# Side-chain changes in a nanobody against an LprI-like protein

The target was a bacterial protein containing a lysozyme inhibitor LprI-like N-terminal domain. Its site was largely helical, with a hydrophobic patch, several acidic and polar side chains, and an adjoining loop.

Target sequence: MKCYPALLLLLATTAAQAGDDCNEPTTQAAMNICAMQDYARADAALNAAYKKLVSTLDKAQLGRLKTAQRAWIGFRDAQCDYEAGAYEGGSIAPLIHSGCLSTLTEQRTKALTALLDMP

Starting nanobody: EVQLVESGGGLVQAGGSLRLSCAASGSISYFNPRRWYRQAPGKQRELVASIIGGAYTNYVDSVKGRFTISRDNAENTLYLQMNSLKPEDTAVYYCWDGKVGIGGPTYWGQGTQVTVSS

Computed backbone of the complex, before any changes:
């Protein structure tokens, strides 16, 4: 009876590195995570632009801006639910949702920043 | 800023094959949608194939089973493999890159001519 020591293949746990590299994501799950991270950054930039604009306003104009921002948030959420809904039940749906949120949030940030340049 | 340059078009006999390439410059996200469109003489531009993420693909019915869209993210290049070409595939083919979400920025290439002789 010849017993050779079985060469145990070292299971390389490289999935985290491939899944976490947002320069070159290789799986749908990694792409979904990267899209969420893009949205988190876009949201932070919006909040910074909003805070800066708020700091320039009197009480009446602050009230109007808050009303406009709440309406925009409602639109963003509804629009991105609609766009992701085309892929409901699919693993790509979170990517569509986060990507839509990111795009609309970036557009809003540009709009708020442009208001800072107005006399 | 994204610039797109198509290549690989030409004249081919019916039943032949071509592979179109679209080289992109600038920063491209691997999860943004990329597409091929075509415009035949006297017709409106039509979607041919799309890819979102790694492998979520769609095709217009007239090319299903004959055309394959793919991407090489390391080379920043989009491909369209066109097999079993027909005279009705004759068109200018355009590469498109965009961002998910309404109103996101979009970019077009200048197009490459594909001519399929009977």
């Amino acid at each position: 009876m010849k017993c050779y020591p079985a060469l145990l293949l070292l299971l390389a746990t490289t999935a985290a590195q491939a899944g976490d590299d947002c320069n070159e994501p290789t799986t749908q799950a990694a792409m979904n995570i990267c899209a969420m991270q893009d949205y988190a950054r876009a949201d932070a930039a919006l909040n910074a632009a909003y805070k800066k604009l708020v700091s320039t306003l009197d009480k009446a104009q602050l009230g109007r801006l808050k009303t406009a921002q709440r309406a925009w948030i409602g639109f963003r959420d509804a629009q991105c639910d609609y766009e992701a809904g085309a892929y409901e039940g699919g693993s790509i749906a979170p990517l569509i949702h986060s990507g839509c949120l990111s795009t609309l949030t970036e557009q809003r940030t540009k709009a708020l920043t442009a208001l800072l340049d107005m006399p | 800023e994204v610039q797109l340059v198509e290549s690989g078009g030409g004249l081919v006999q019916a039943g032949g094959s071509l592979r179109l390439s679209c080289a992109a410059s600038g920063s491209i996200s691997y999860f943004n949608p990329r597409r091929w469109y075509r415009q035949a003489p006297g017709k409106q531009r039509e979607l041919v194939a799309s890819i979102i993420g790694g492998a979520y693909t769609n095709y217009v019915d007239s090319v299903k089973g004959r055309f394959t869209i793919s991407r090489d993210n390391a080379e920043n290049t989009l491909y369209l493999q066109m097999n079993s070409l027909k005279p009705e595939d004759t068109a200018v083919y355009y590469c498109w890159d965009g961002k998910v979400g309404i109103g996101g920025p979009t970019y077009w290439g200048q197009g490459t001519q594909v001519t399929v002789s009977s």

Residues are numbered sequentially along each chain rather than by an antibody scheme. All structures and binding outcomes were computed, and none was measured. Each round modified, and was compared with, the best design so far, called the parent sequence.

## Round 1: glycine 101 to arginine

In the binder's third binding loop, CDR3, glycine 101 was changed to arginine. Its backbone had hydrogen-bonded to target Glu83. When this change was modeled, the complex was greatly destabilized. No reliable binding geometry emerged, possibly because the target's helices left little room for a long side chain.

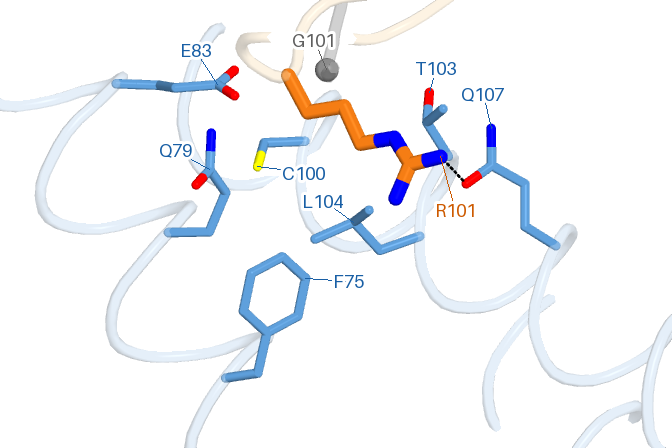
Glycine 101 (gray) to arginine (orange), with target residues in blue, including Glu83, Thr103 and Leu104. Only one of the repeated predictions is pictured each time, with dashes for its possible hydrogen bonds; a bond that most other predictions lack is treated as absent in the text.

## Round 2: lysine 99 to proline

Binder lysine 99, which lay against target Thr103 and formed a salt bridge with Glu106, was changed to proline. With this change, predicted affinity fell. Proline made no stable contact, and the binder shifted, its Tyr30 gaining hydrogen bonds to the target backbone while its Val100 left target Gly99 and Cys100. Losing the charge pair probably contributed.

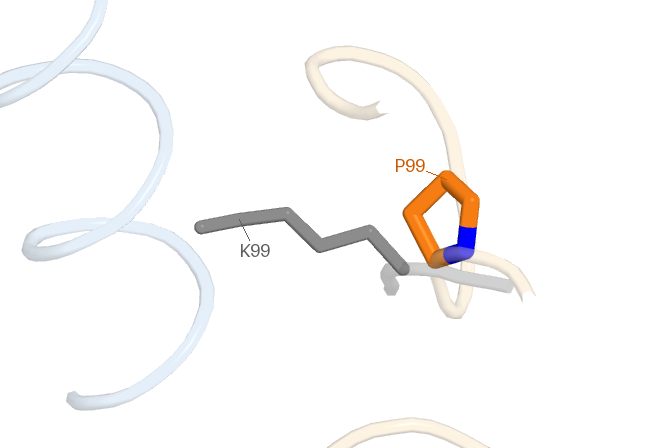
Lysine 99 to proline, with the old binder superimposed on the new pose.

## Round 3: lysine 99 to tyrosine, isoleucine 102 to valine

Binder lysine 99, the partner of target Glu106, became tyrosine, and isoleucine 102 became valine. The isoleucine had touched target Gln79, with backbone hydrogen bonds to Glu83 and Gln107. Once both changes were in the sequence, expected affinity was much lower. The binder could not be placed reliably, and the two effects were not separable.

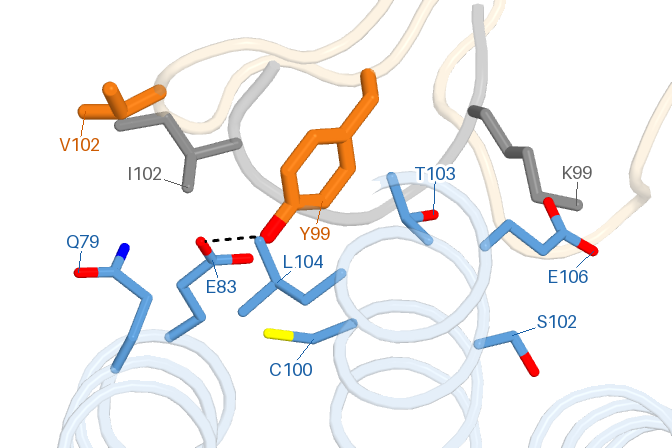
Lysine 99 to tyrosine and isoleucine 102 to valine, with target Gln79, Thr103 and Glu106.

## Round 4: glycine 101 to valine, isoleucine 102 to methionine

Binder glycine 101 was changed to valine and isoleucine 102 to methionine. Both had made backbone hydrogen bonds to target Glu83. Predicted binding afterward was far weaker. No dependable pose was found, and crowding at position 101 was again a plausible cause.

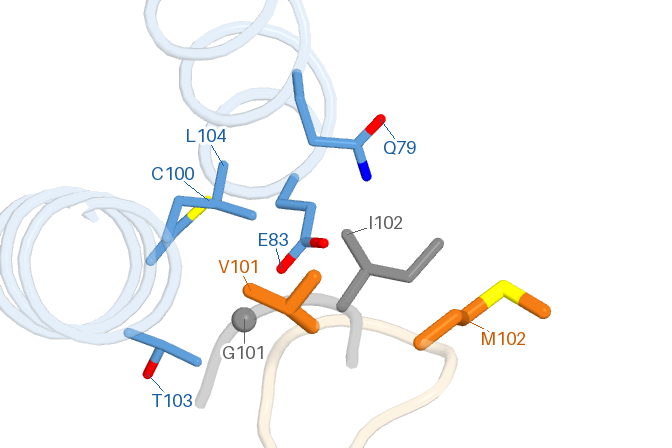
Glycine 101 to valine and isoleucine 102 to methionine, with target Gln79, Glu83 and Leu104.

## Round 5: phenylalanine 31 to lysine, valine 100 to glycine

In CDR1, phenylalanine 31, which covered target Met31, Cys34, Ala35 and Leu95, became lysine. Binder valine 100, which rested on target Ile96, Gly99 and Cys100, became glycine. With both in place, computed binding fell sharply. The complex was poorly defined, probably because two hydrophobic anchors were removed together.

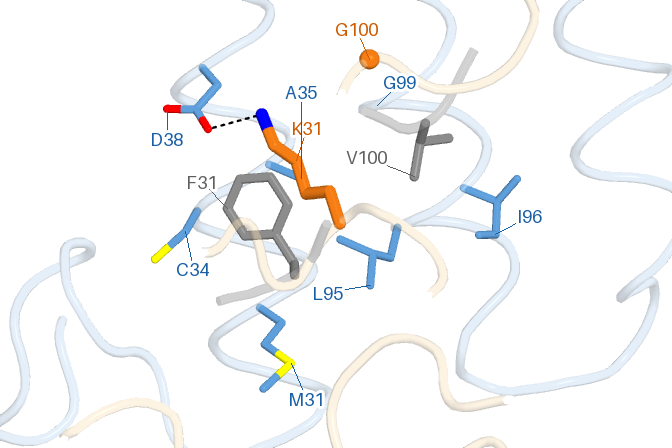
Phenylalanine 31 to lysine and valine 100 to glycine, with target Met31, Leu95 and Ile96.

## Round 6: phenylalanine 31 to tryptophan, glycine 104 to leucine

Binder phenylalanine 31, on the patch around target Leu95, became tryptophan. Binder glycine 104, which grazed target Thr103 and Gln107, became leucine. For this binder, the pair was predicted to hinder binding severely. No trustworthy arrangement resulted, and added bulk at either position could have been responsible.

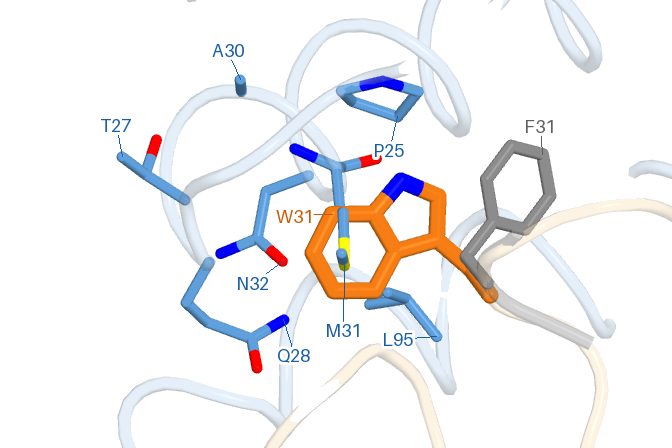
Phenylalanine 31 to tryptophan, overlaid on the earlier design's pose, with target Pro25, Met31 and Leu95.

## Round 7: valine 100 to arginine

Binder valine 100, seated on target Ile96, Gly99 and Cys100, was changed to arginine. When this was modeled, the complex was strongly destabilized. The binder found no clear position, which suggested that this nonpolar surface could not accommodate a long, charged group.

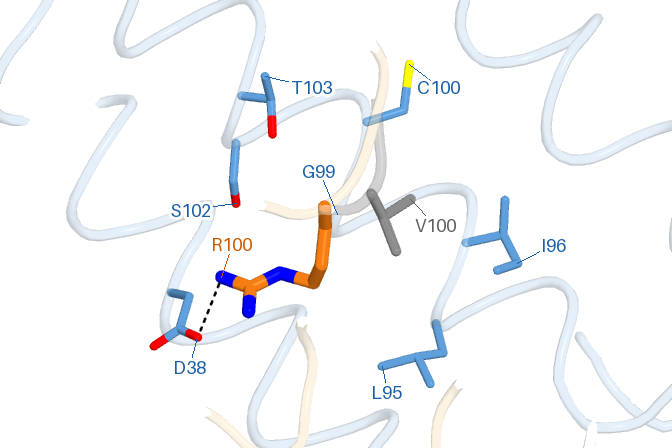
Valine 100 to arginine, with target Leu95, Ile96 and Gly99.

## Round 8: tyrosine 30 to phenylalanine, glycine 53 to asparagine

Binder tyrosine 30, lying along target Asn23, Glu24 and Pro25, became phenylalanine. In CDR2, glycine 53, which skimmed target Met31, became asparagine. With these changes, predicted affinity stayed about where it was.

Phe30 met target Pro25, Met31 and Cys34, while Asn53 touched target Met31 and hydrogen-bonded to Gln28. Binder Val100 lost contact with target Ile96 and Cys100, perhaps offsetting those gains. The starting design remained the parent sequence.

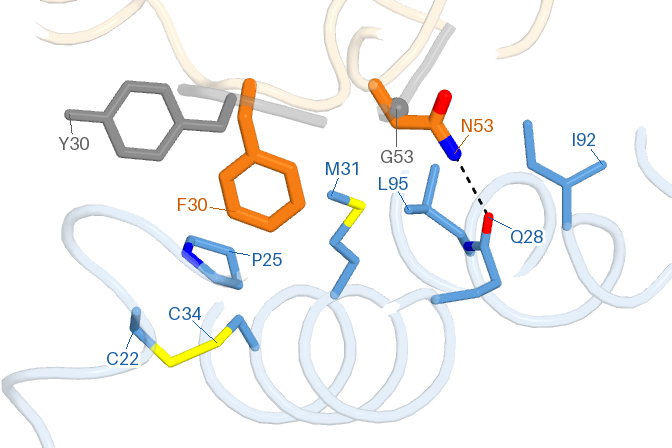
Tyrosine 30 to phenylalanine and glycine 53 to asparagine, with target Pro25, Gln28 and Met31.

## Round 9: valine 100 to isoleucine

Binder valine 100 was changed to isoleucine. It had contacted target Ile96, Gly99 and Cys100, with a backbone hydrogen bond to Thr103. Once isoleucine was in the sequence, predicted affinity was higher.

Ile100 kept the hydrogen bond and lay against target Leu95, Ile96 and Gly99. Its extra carbon probably filled the hydrophobic patch better while preserving valine's branched shape. This variant became the parent sequence.

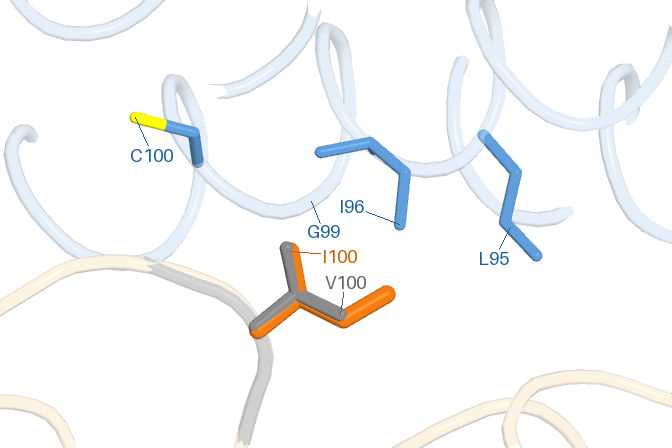
Valine 100 to isoleucine, with target Leu95, Ile96, Gly99 and Cys100.

## Round 10: phenylalanine 31 to tyrosine, isoleucine 52 to glutamine, isoleucines 100 and 102 to valine

Binder phenylalanine 31, on target Met31, Ala35 and Leu95, became tyrosine, and isoleucine 52, on target Ile92 and Ile96, became glutamine. Binder isoleucines 100 and 102, beside target Leu95 and Gln79 respectively, both became valine. Modeled binding after these changes was much weaker.

Tyr31 gained a hydrogen bond to target Asp38. However, Gln52 lost target Ile96, Val100 lost target Leu95, and Val102 lost its backbone bond to target Gln107. Reduced hydrophobic contact may have outweighed the new bond.

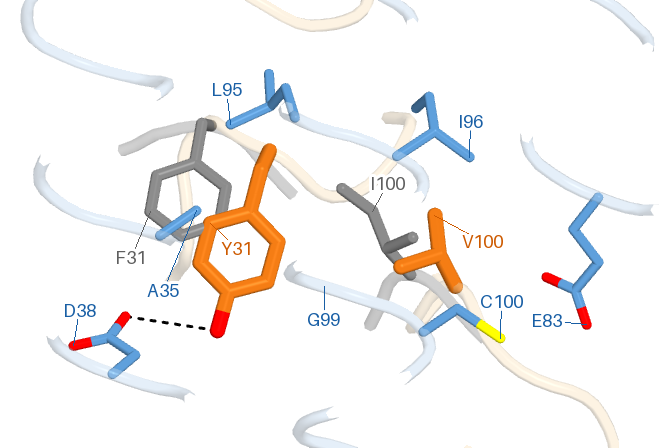
Phenylalanine 31 to tyrosine and isoleucine 100 to valine, with target Asp38, Leu95 and Ile96.

## Round 11: glycine 101 to leucine

Binder glycine 101, which in this parent sequence only brushed target Glu83, Cys100 and Thr103, was changed to leucine. With leucine in place, predicted binding fell steeply.

Leu101 reached target Thr103 and Leu104, but binder Ile100 lost target Leu95. Binder Ile102 traded target Gln79 for Glu83 and lost its bond to Gln107. The added side chain appeared to displace its neighbors.

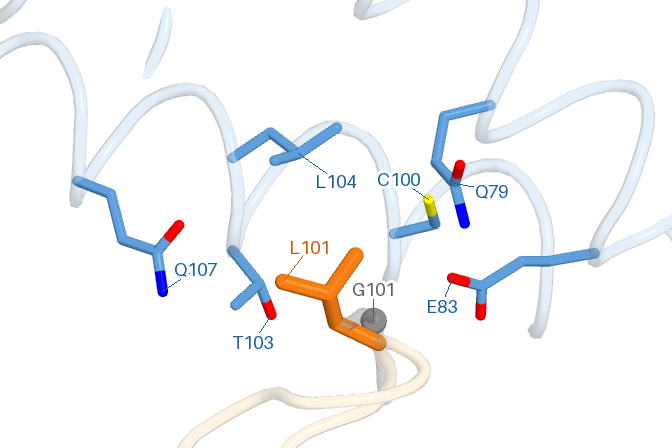
Glycine 101 to leucine, with target Glu83, Thr103 and Leu104.

## Round 12: proline 33 to phenylalanine, lysine 99 to arginine

Binder proline 33, which had no consistent target contact, became phenylalanine. Binder lysine 99, engaged with target Thr103 and Glu106, became arginine. For this binder, the pair was predicted to help binding.

Phe33 lay against target Tyr87, and Arg99 kept the salt bridge while adding a hydrogen bond to target Thr103. Binder Tyr30 picked up target Met31 and Leu95 as other binder residues gave up contacts there. The aromatic contact, arginine's additional hydrogen-bond donors, or both could explain the gain. Both changes entered the parent sequence.

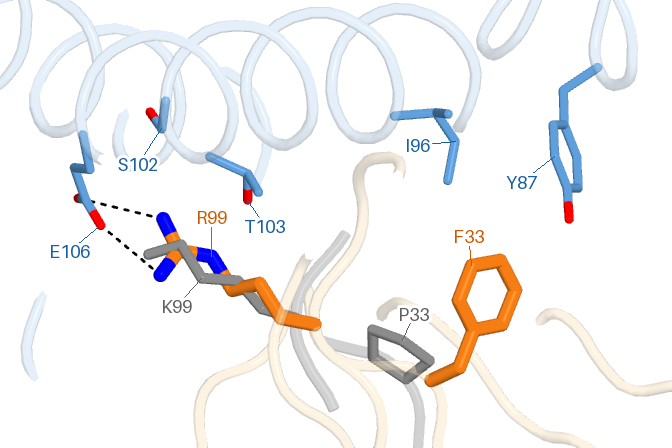
Proline 33 to phenylalanine and lysine 99 to arginine, with target Tyr87, Thr103 and Glu106.

## Round 13: glycine 54 to proline

Binder glycine 54, in marginal contact with target Gln28 and Met31, was changed to proline. When this was modeled, the complex was about as stable as before. Pro54 settled against both residues, while CDR1 gained some contacts and lost others, possibly canceling any benefit. The parent sequence was retained.

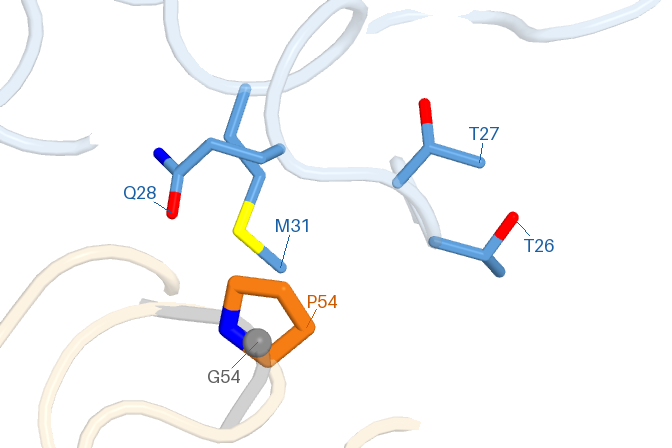
Glycine 54 to proline, with target Gln28 and Met31.

## Round 14: glycine 54 to isoleucine, glycine 101 to arginine

Binder glycine 54, near target Gln28 and Met31, became isoleucine, and glycine 101, hydrogen-bonded to target Glu83, became arginine. With these changes, computed affinity fell greatly. No credible pose emerged. Arginine alone had done the same in round 1, making it the likelier cause.

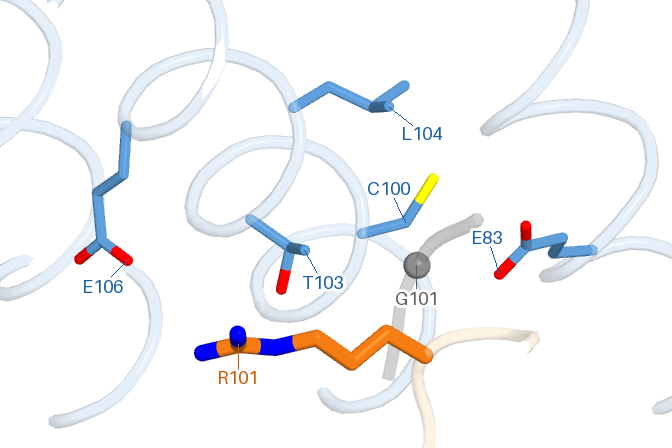
Glycine 101 to arginine, with target Glu83, Leu104 and Glu106.

## Round 15: tyrosine 30 to phenylalanine, phenylalanine 31 to leucine, glycine 54 to proline, isoleucine 102 to methionine

Binder tyrosine 30, which covered target Pro25, Met31, Cys34, Ala35 and Leu95 and hydrogen-bonded to Asp38, became phenylalanine. Binder phenylalanine 31, on target Ala35, Asp38 and Leu95, became leucine. Binder glycine 54, near target Gln28, became proline, and isoleucine 102, on target Gln79, became methionine. Once all four were in the sequence, expected affinity was higher.

Phe30 kept the ring's contacts without the hydrogen bond, Leu31 touched target Ala35 and Asp38, and Pro54 met target Gln28 and Met31. Met102 extended to target Phe75. Binder Arg99 gained a salt bridge to target Asp38 and a hydrogen bond to Ser102, although binder Gly101 lost its bond to target Glu83.

Smaller CDR1 side chains may have opened the aspartate to arginine, but no single change could be credited. All four entered the parent sequence.

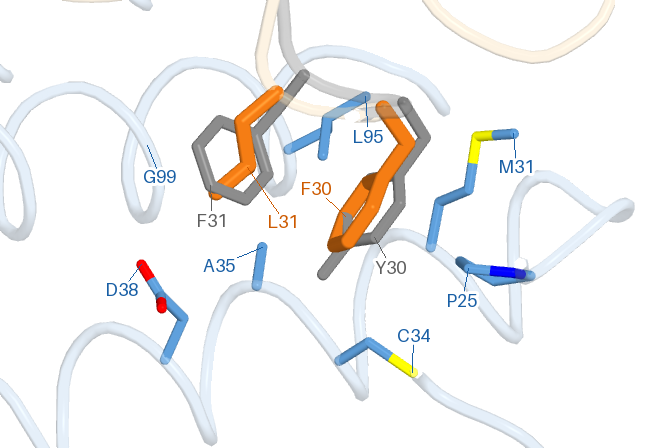
Tyrosine 30 to phenylalanine and phenylalanine 31 to leucine, with target Met31, Ala35, Asp38 and Leu95.

## Round 16: tyrosine 56 to aspartate, glycine 104 to phenylalanine

Binder tyrosine 56, resting on target Tyr87 and Ile92, became aspartate, and glycine 104, scarcely reaching target Thr103 and Gln107, became phenylalanine. Predicted binding afterward was far weaker.

Asp56 lost target Tyr87, Phe104 made almost no contact, and binder Arg99 lost its salt bridge to target Asp38. Replacing a ring with a charge on a nonpolar surface was probably costly, though bulk at position 104 may have contributed. Neither change was kept.

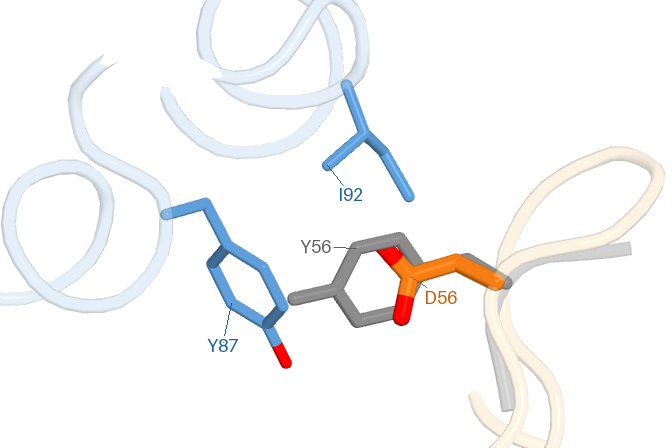
Tyrosine 56 to aspartate, with target Tyr87 and Ile92.

## The resulting design

The design from round 15 was the best overall and was predicted to bind far better than the starting nanobody. It carried Phe30, Leu31, Phe33, Pro54, Arg99, Ile100 and Met102.

Final sequence: EVQLVESGGGLVQAGGSLRLSCAASGSISFLNFRRWYRQAPGKQRELVASIIGPAYTNYVDSVKGRFTISRDNAENTLYLQMNSLKPEDTAVYYCWDGRIGMGGPTYWGQGTQVTVSS

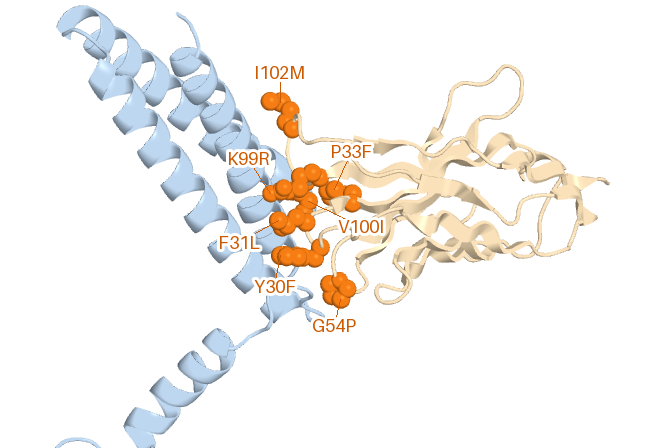
The final complex, with the target pale blue, the binder pale orange and side chains that differ from the start as orange spheres.

## What the predictions favored

The predictions favored hydrophobic cover for two neighboring areas. Binder Phe30, Leu31 and Pro54 covered the surface around target Met31 and Ala35. Binder Phe33, Ile52 and Tyr56 covered target Tyr87, Ile92 and Ile96. Beside them, isoleucine at binder position 100 was the only gain isolated to a single change.

In the rest of CDR3, the favored design had a long, positive side chain at position 99, between target Asp38 and Glu106, and a flexible, nonpolar one at 102, reaching target Phe75. The loop's backbone hydrogen-bonded to target Glu83, Thr103 and Gln107.

The predictions disfavored every tested replacement of binder Gly101, as well as proline at 99 and arginine at 100. Bulk at 104 and polar replacements at 31, 52 or 56 also appeared best avoided, although these were tested only alongside other changes.